Designing a minibinder against TYRO3

How can a small helical protein cover a surface that mixes greasy side chains, opposite charges and exposed backbone? This site on an Ig-like C2-type domain of the human receptor tyrosine kinase TYRO3 poses that problem. Its strands present Trp36, Glu66, His68 and Leu73, and an adjoining loop carries Asn69, Leu70, Lys71 and Gly72.

Target sequence: PFFTVEPKDLAVPPNAPFQLSCEAVGPPEPVTIVWWRGTTKIGGPAPSPSVLNVTGVTQSTMFSCEAHNLKGLASSRTATVH

Starting binder, 77 residues: MSIYERLRKLAEQEEPDIEEGVKLFKEAAKEVKSERNRARLEIALMFIDQAGDSEEDIRNKKRLLKSVARKVVEDRQ

A model of the two together, with the target as the first chain:
Amino acid sequence: PFFTVEPKDLAVPPNAPFQLSCEAVGPPEPVTIVWWRGTTKIGGPAPSPSVLNVTGVTQSTMFSCEAHNLKGLASSRTATVH
Amino acid sequence: MSIYERLRKLAEQEEPDIEEGVKLFKEAAKEVKSERNRARLEIALMFIDQAGDSEEDIRNKKRLLKSVARKVVEDRQ
Repeated sequence: PFFTVEPKDLAVPPNAPFQLSCEAVGPPEPVTIVWWRGTTKIGGPAPSPSVLNVTGVTQSTMFSCEAHNLKGLASSRTATVH
Repeated sequence: MSIYERLRKLAEQEEPDIEEGVKLFKEAAKEVKSERNRARLEIALMFIDQAGDSEEDIRNKKRLLKSVARKVVEDRQ
């Protein structure tokens, strides 16, 4: 799969909620998204496109998504939220 | 023989057997320590299970087995 939207770096106040976005396409469809905070799964599996709603962070935190389809997988850039 | 050596051999085959690859992925999902590698294996199994059996689907299943096996070995935990 190929990313059309990858998560972006953000600067947010402590404990402020925010969103991250991830979209990937085939062929083939469907494409499934899983969200990672470091090595911890925090979202998905869910269909692409996927929006992750985060309640907040208190320190610099790294997020990424991984996209899967019948042909394989792709990992997004790592987004830092500080 | 370690699960990772078996995965590496699967990734090196040009035409892996799908049934044997599925069996190996099910075994590997129980043994890997990485939550990410476990998710990769489980999601691959889901796609293979849901796909059809056209020539293109069979080709894609083999590619998926090889690419996921290679990725899991590269990110070995």

The binder meets the site mainly through helices 3 and 4. Every structure here is modelled, and every verdict on binding is computed from those models rather than measured. Each design is made from, and compared with, the best so far, called the working design.

1. Q: What does L64N, in helix 4, do? A: Predicted affinity rises. Leucine rests against target Leu70, Lys71 and Gly72. Asparagine keeps those contacts and hydrogen-bonds to the backbone of target Asn69 and Leu70, while its own backbone bonds to that of Lys71. A small amide apparently suits this loop's exposed peptide groups. L64N enters the working design.

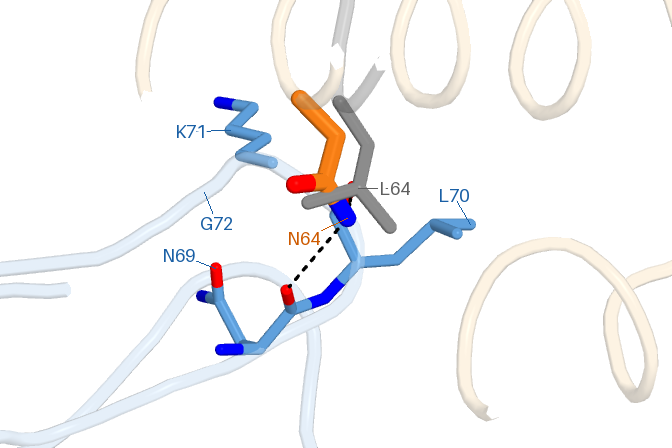
L64N, with the old side chain gray, the new one orange, and target Asn69, Leu70, Lys71 and Gly72 blue. Each close-up shows one of several predicted models, with close polar atoms joined by dashes; the discussion ignores those that don't recur across predictions.

2. Q: How does A39M, in helix 3, fare? A: Predicted binding is about the same. Alanine touches target Trp36, and methionine reaches Lys41 as well. Binder Ser67 also gains a hydrogen bond to the backbone of target Leu73. The added contacts bring no evident benefit, so alanine stays.

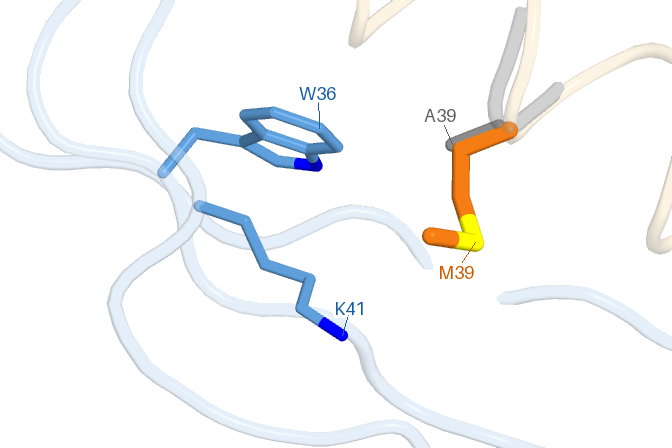
A39M beside target Trp36 and Lys41.

3. Q: What about Q13E, in a loop, with N64L in helix 4? A: The pair is expected to hurt. Binder position 13 has no lasting target contact either way, while restoring leucine removes the hydrogen bonds to the target loop. That loss is the likely cause, mirroring design 1. Neither substitution is kept.

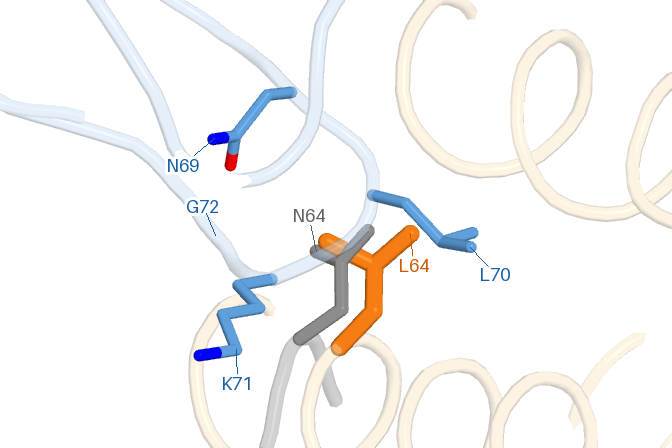
N64L beside target Asn69, Leu70, Lys71 and Gly72.

4. Q: What follows from R36F, in helix 3? A: Predicted affinity falls steeply. Arginine lies against target Trp36, forms a salt bridge with Glu66, and hydrogen-bonds to Ser64 and the Gly38 backbone. Phenylalanine touches target Trp36, Thr39 and Glu66, but its ring seemingly cannot make up for the polar interactions. Arginine stays.

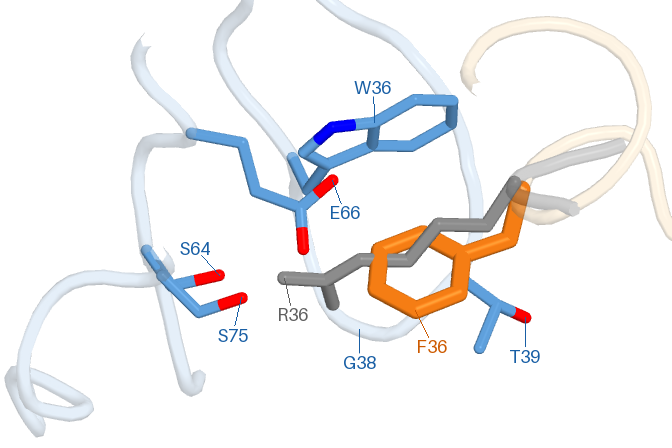
R36F among target Trp36, Gly38, Thr39, Ser64 and Glu66.

5. Q: And R36E, at the same position? A: By the model, this design is far less likely to bind. Glutamate touches target Trp36 and Thr39 but makes none of arginine's polar bonds. Its negative charge may also be unwelcome near target Glu66. The substitution is dropped.

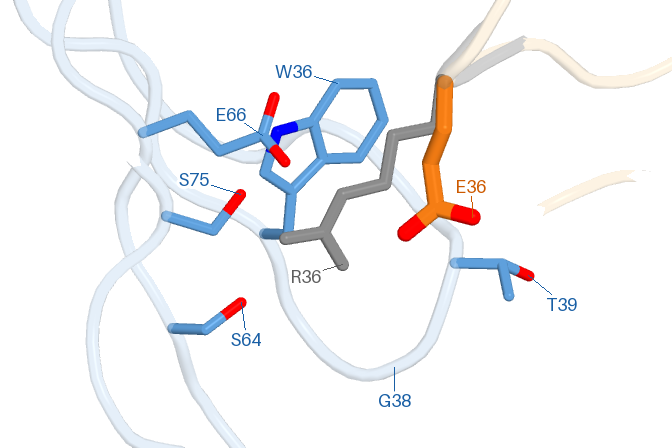
R36E among target Trp36, Gly38, Thr39, Ser64 and Glu66.

6. Q: Suppose R36Q comes with D57V and K61F in helix 4? A: Together they are predicted to weaken binding. Valine and phenylalanine settle against target Leu70, which their predecessors only graze, but glutamine retains only the contact with target Trp36. Binder Phe47 also loses target Thr32, and binder Ala51 loses target Leu70. Arginine's removal plausibly contributes, though this design does not isolate it. None is kept.

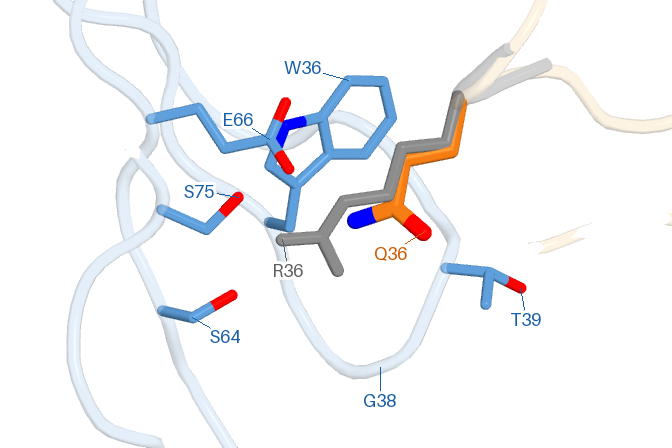
R36Q with target Trp36, Gly38, Ser64 and Glu66.

7. Q: What do S67I and K71R do in helix 4? A: They are predicted to strengthen binding. Position 67 only brushes target Lys71, Gly72 and Leu73, as either serine or isoleucine. At binder position 71, arginine keeps lysine's contact with target Leu73 and adds a hydrogen bond to Ser75. Its longer reach may explain the gain, but neither substitution is tested alone. Both join the working design.

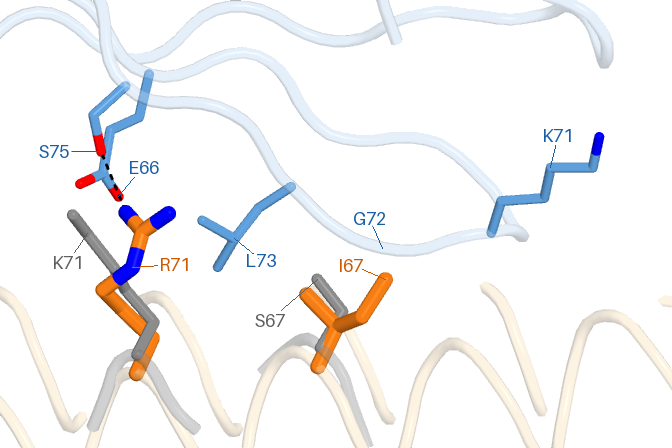
K71R and S67I with target Glu66, Lys71, Gly72, Leu73 and Ser75.

8. Q: What happens with E35Y and R40N in helix 3, plus N60D in helix 4? A: Predicted affinity falls sharply. Tyrosine stays against target Trp36 and, like glutamate, hydrogen-bonds to target Lys41, while aspartate keeps position 60's contacts. Binder Asn40 still touches target Leu73 but lacks arginine's salt bridge to Glu66, which now pairs with binder Arg71. Binder Arg36 also loses its bond to target Ser64. Disturbing this polar network may be the cost, though no single substitution can be blamed. All are discarded.

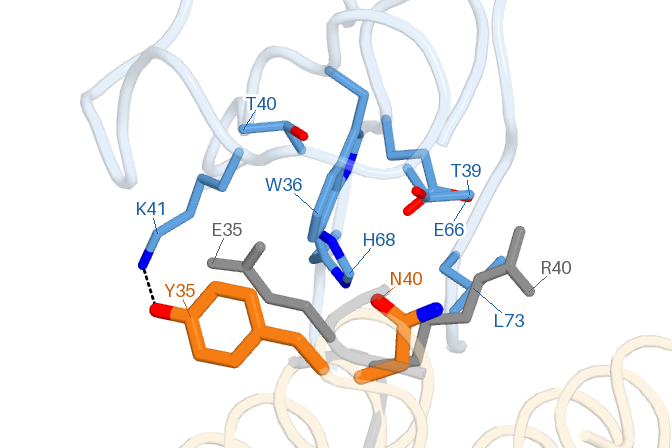
R40N and E35Y with target Trp36, Lys41, Glu66 and Leu73.

9. Q: How does E35L in helix 3 fare alongside N60H and K61M in helix 4? A: The combination is expected to hurt. Histidine adds target Pro28 to position 60's contacts, and binder Met61 and Asp57 now lean on target Leu70. Leucine, however, only skims target Trp36 and loses glutamate's hydrogen bond to the Lys41 backbone. Those losses may outweigh the gains, and the working design stands.

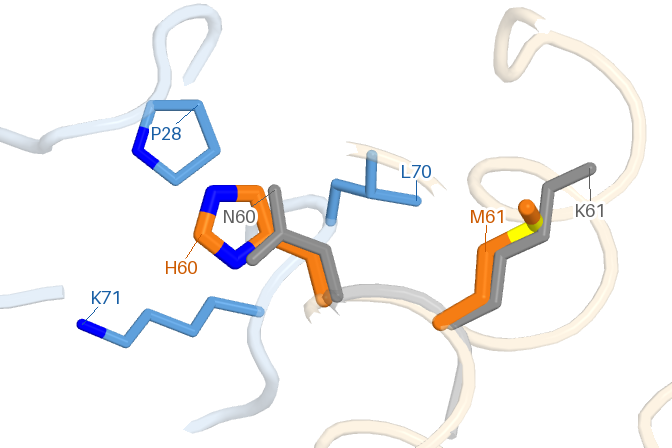
N60H and K61M near target Pro28, Leu70 and Lys71.

10. Q: What does N60D do alone? A: Predicted affinity holds about level. Asparagine and the similarly shaped aspartate both rest on target Leu70 and Lys71, and no salt bridge appears. This suggests that design 8 suffers mainly from its other substitutions. Asparagine stays.

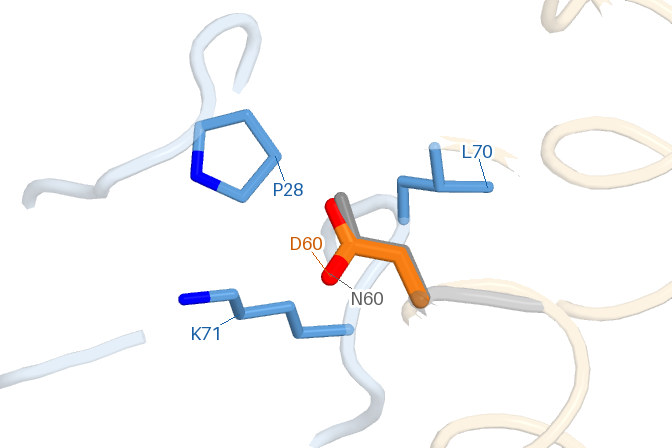
N60D near target Pro28, Leu70 and Lys71.

11. Q: What about E31K in helix 2 with Q50E in helix 3? A: The model finds binding about as likely as before. Neither position engages the target consistently, before or after, which probably explains why these charge changes matter little. Neither is adopted.

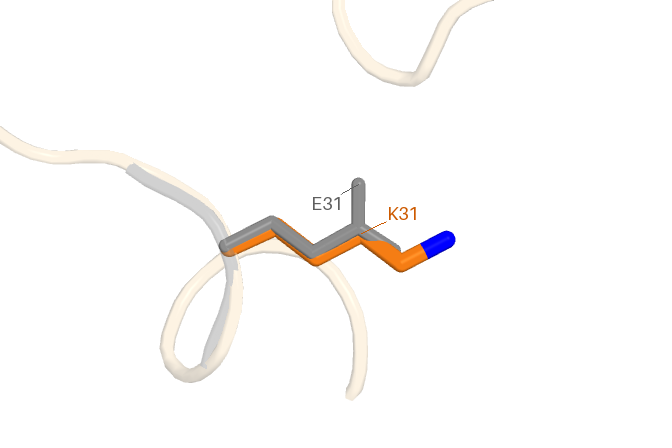
E31K, with no target residue near enough to draw.

12. Q: Where does R36H, in helix 3, lead? A: Predicted affinity falls. Histidine still contacts target Trp36 and Glu66, but a hydrogen bond replaces the salt bridge, and the bonds to target Gly38 and Ser64 disappear. Shorter and mostly uncharged, it seems an incomplete substitute, so arginine remains.

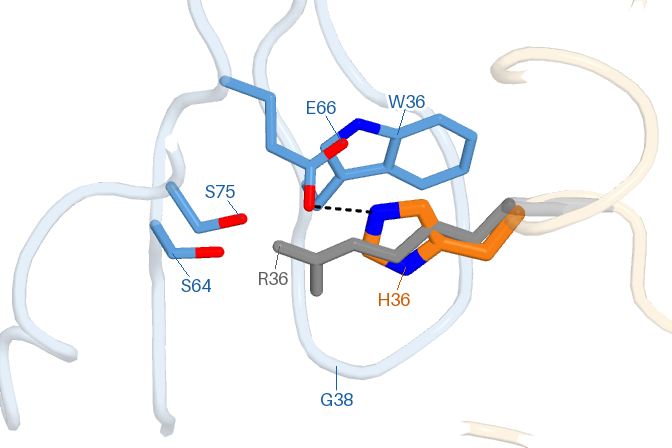
R36H among target Trp36, Gly38, Ser64 and Glu66.

13. Q: Suppose helix 3 takes both R36L and F47I? A: Binding is predicted to weaken. Leucine keeps only the contact with target Trp36. Isoleucine holds target His68, Asn69 and Leu70 but misses Thr32, which the larger ring reaches. Binder Asp57 gains contact with target Leu70, while binder Asn64 loses its backbone bond to target Lys71. Either substitution could contribute, and both are dropped.

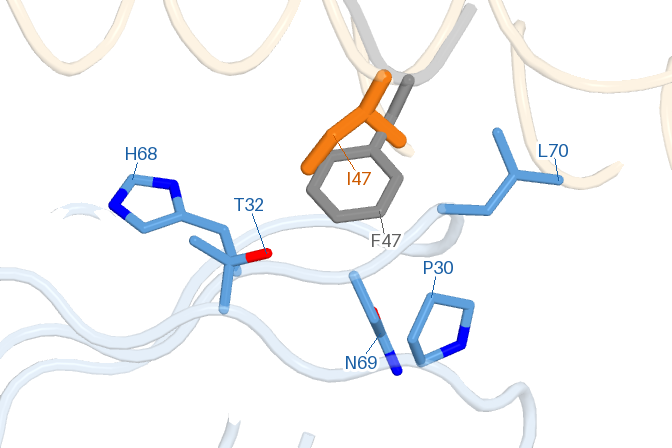
F47I with target Pro30, Thr32, His68, Asn69 and Leu70.

14. Q: What does A39M do in the current working design? A: Again, predicted affinity hardly moves. Methionine extends beyond target Trp36 to Val34 and Lys41. Close packing against target Glu66 shifts from binder Arg36 to Arg40, and binder Asn64 loses its backbone bond to target Lys71. The extra bulk appears merely tolerated, and alanine stays.

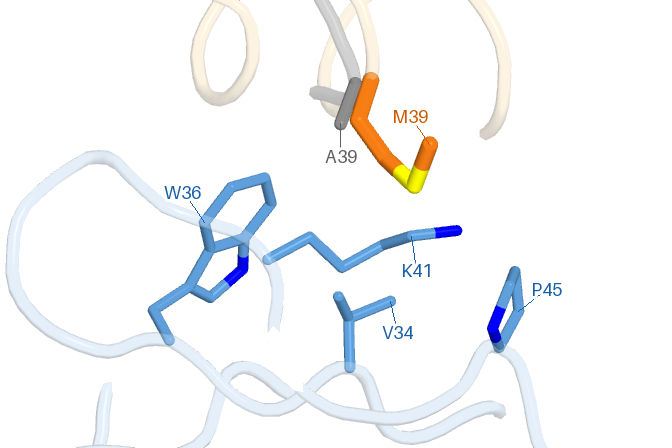
A39M beside target Val34, Trp36, Lys41 and Pro45.

15. Q: What comes of R63E in helix 4, with D53E and Q77N in loops? A: This design is more likely to bind, by the model. Binder Arg63 holds a positive charge close to target Lys71, and glutamate keeps the contact without that repulsion, though no salt bridge forms. Positions 53 and 77 have no stable target contact in either form, so charge relief is the likeliest explanation, but it is not isolated. All three are carried forward.

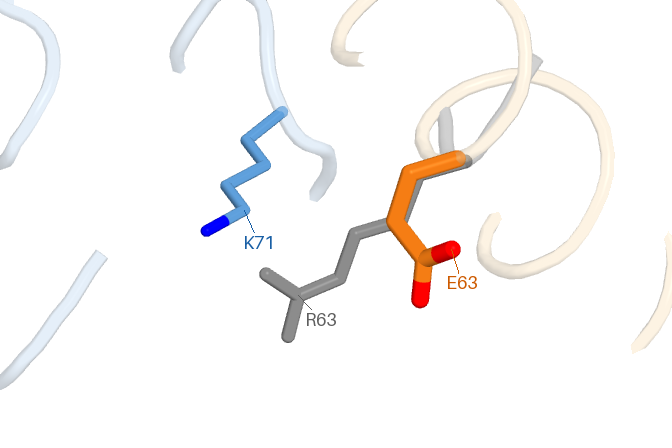
R63E beside target Lys71.

16. Q: How do R36K in helix 3 and K61M in helix 4 fare? A: Predicted binding is essentially unchanged. Lysine keeps the contacts with target Trp36 and Glu66 and the bond to the Gly38 backbone, but loses the salt bridge and the Ser64 bond. Binder Met61 and Asp57 settle on target Leu70, and binder Asn60 reaches target Pro28. A long, positive side chain may suffice, or the new packing may offset a loss. The working design stands.

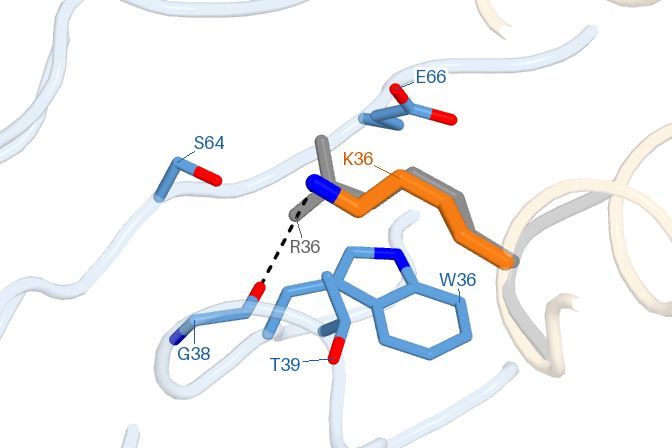
R36K among target Trp36, Gly38, Ser64 and Glu66.

The best overall is design 15, carrying D53E, R63E, L64N, S67I, K71R and Q77N. Its interface is modelled with confidence, and it is predicted to be far more likely to bind than the starting binder.

Final sequence: MSIYERLRKLAEQEEPDIEEGVKLFKEAAKEVKSERNRARLEIALMFIDQAGESEEDIRNKKENLKIVARRVVEDRN

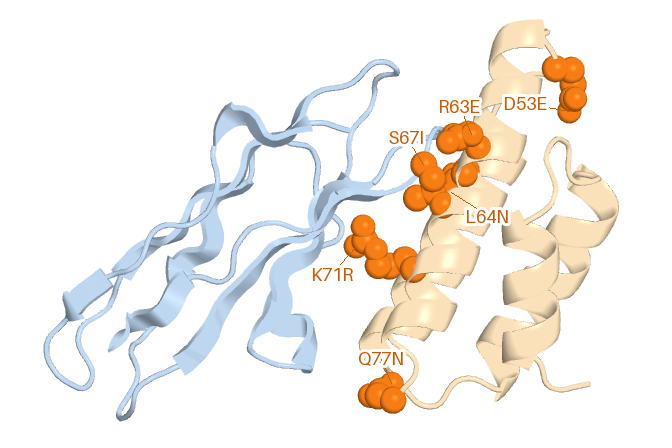
The final complex, with the target pale blue, the binder pale orange, and side chains that differ from the start as orange spheres.

What does this target want from a binder? On helix 3, the predictions favor a long, positive side chain at position 36 that lies on target Trp36, near Glu66, and bonds to the Gly38 backbone. Arginine is best supported, with lysine a possible alternative. They also favor keeping binder Glu35 against target Trp36, binder Arg40 paired with target Glu66, and binder Phe47 across target Thr32, His68 and Leu70, although these are only changed in combinations.

On helix 4, the predictions favor asparagine over leucine at 64, to bond with the target loop's backbone. Less certainly, they favor glutamate at 63 beside target Lys71, and arginine at 71 reaching target Ser75. They argue against acidic or uncharged replacements at binder position 36 and, probably, against positive charge at 63. Extra packing alone, as with methionine at 39, brings no predicted gain.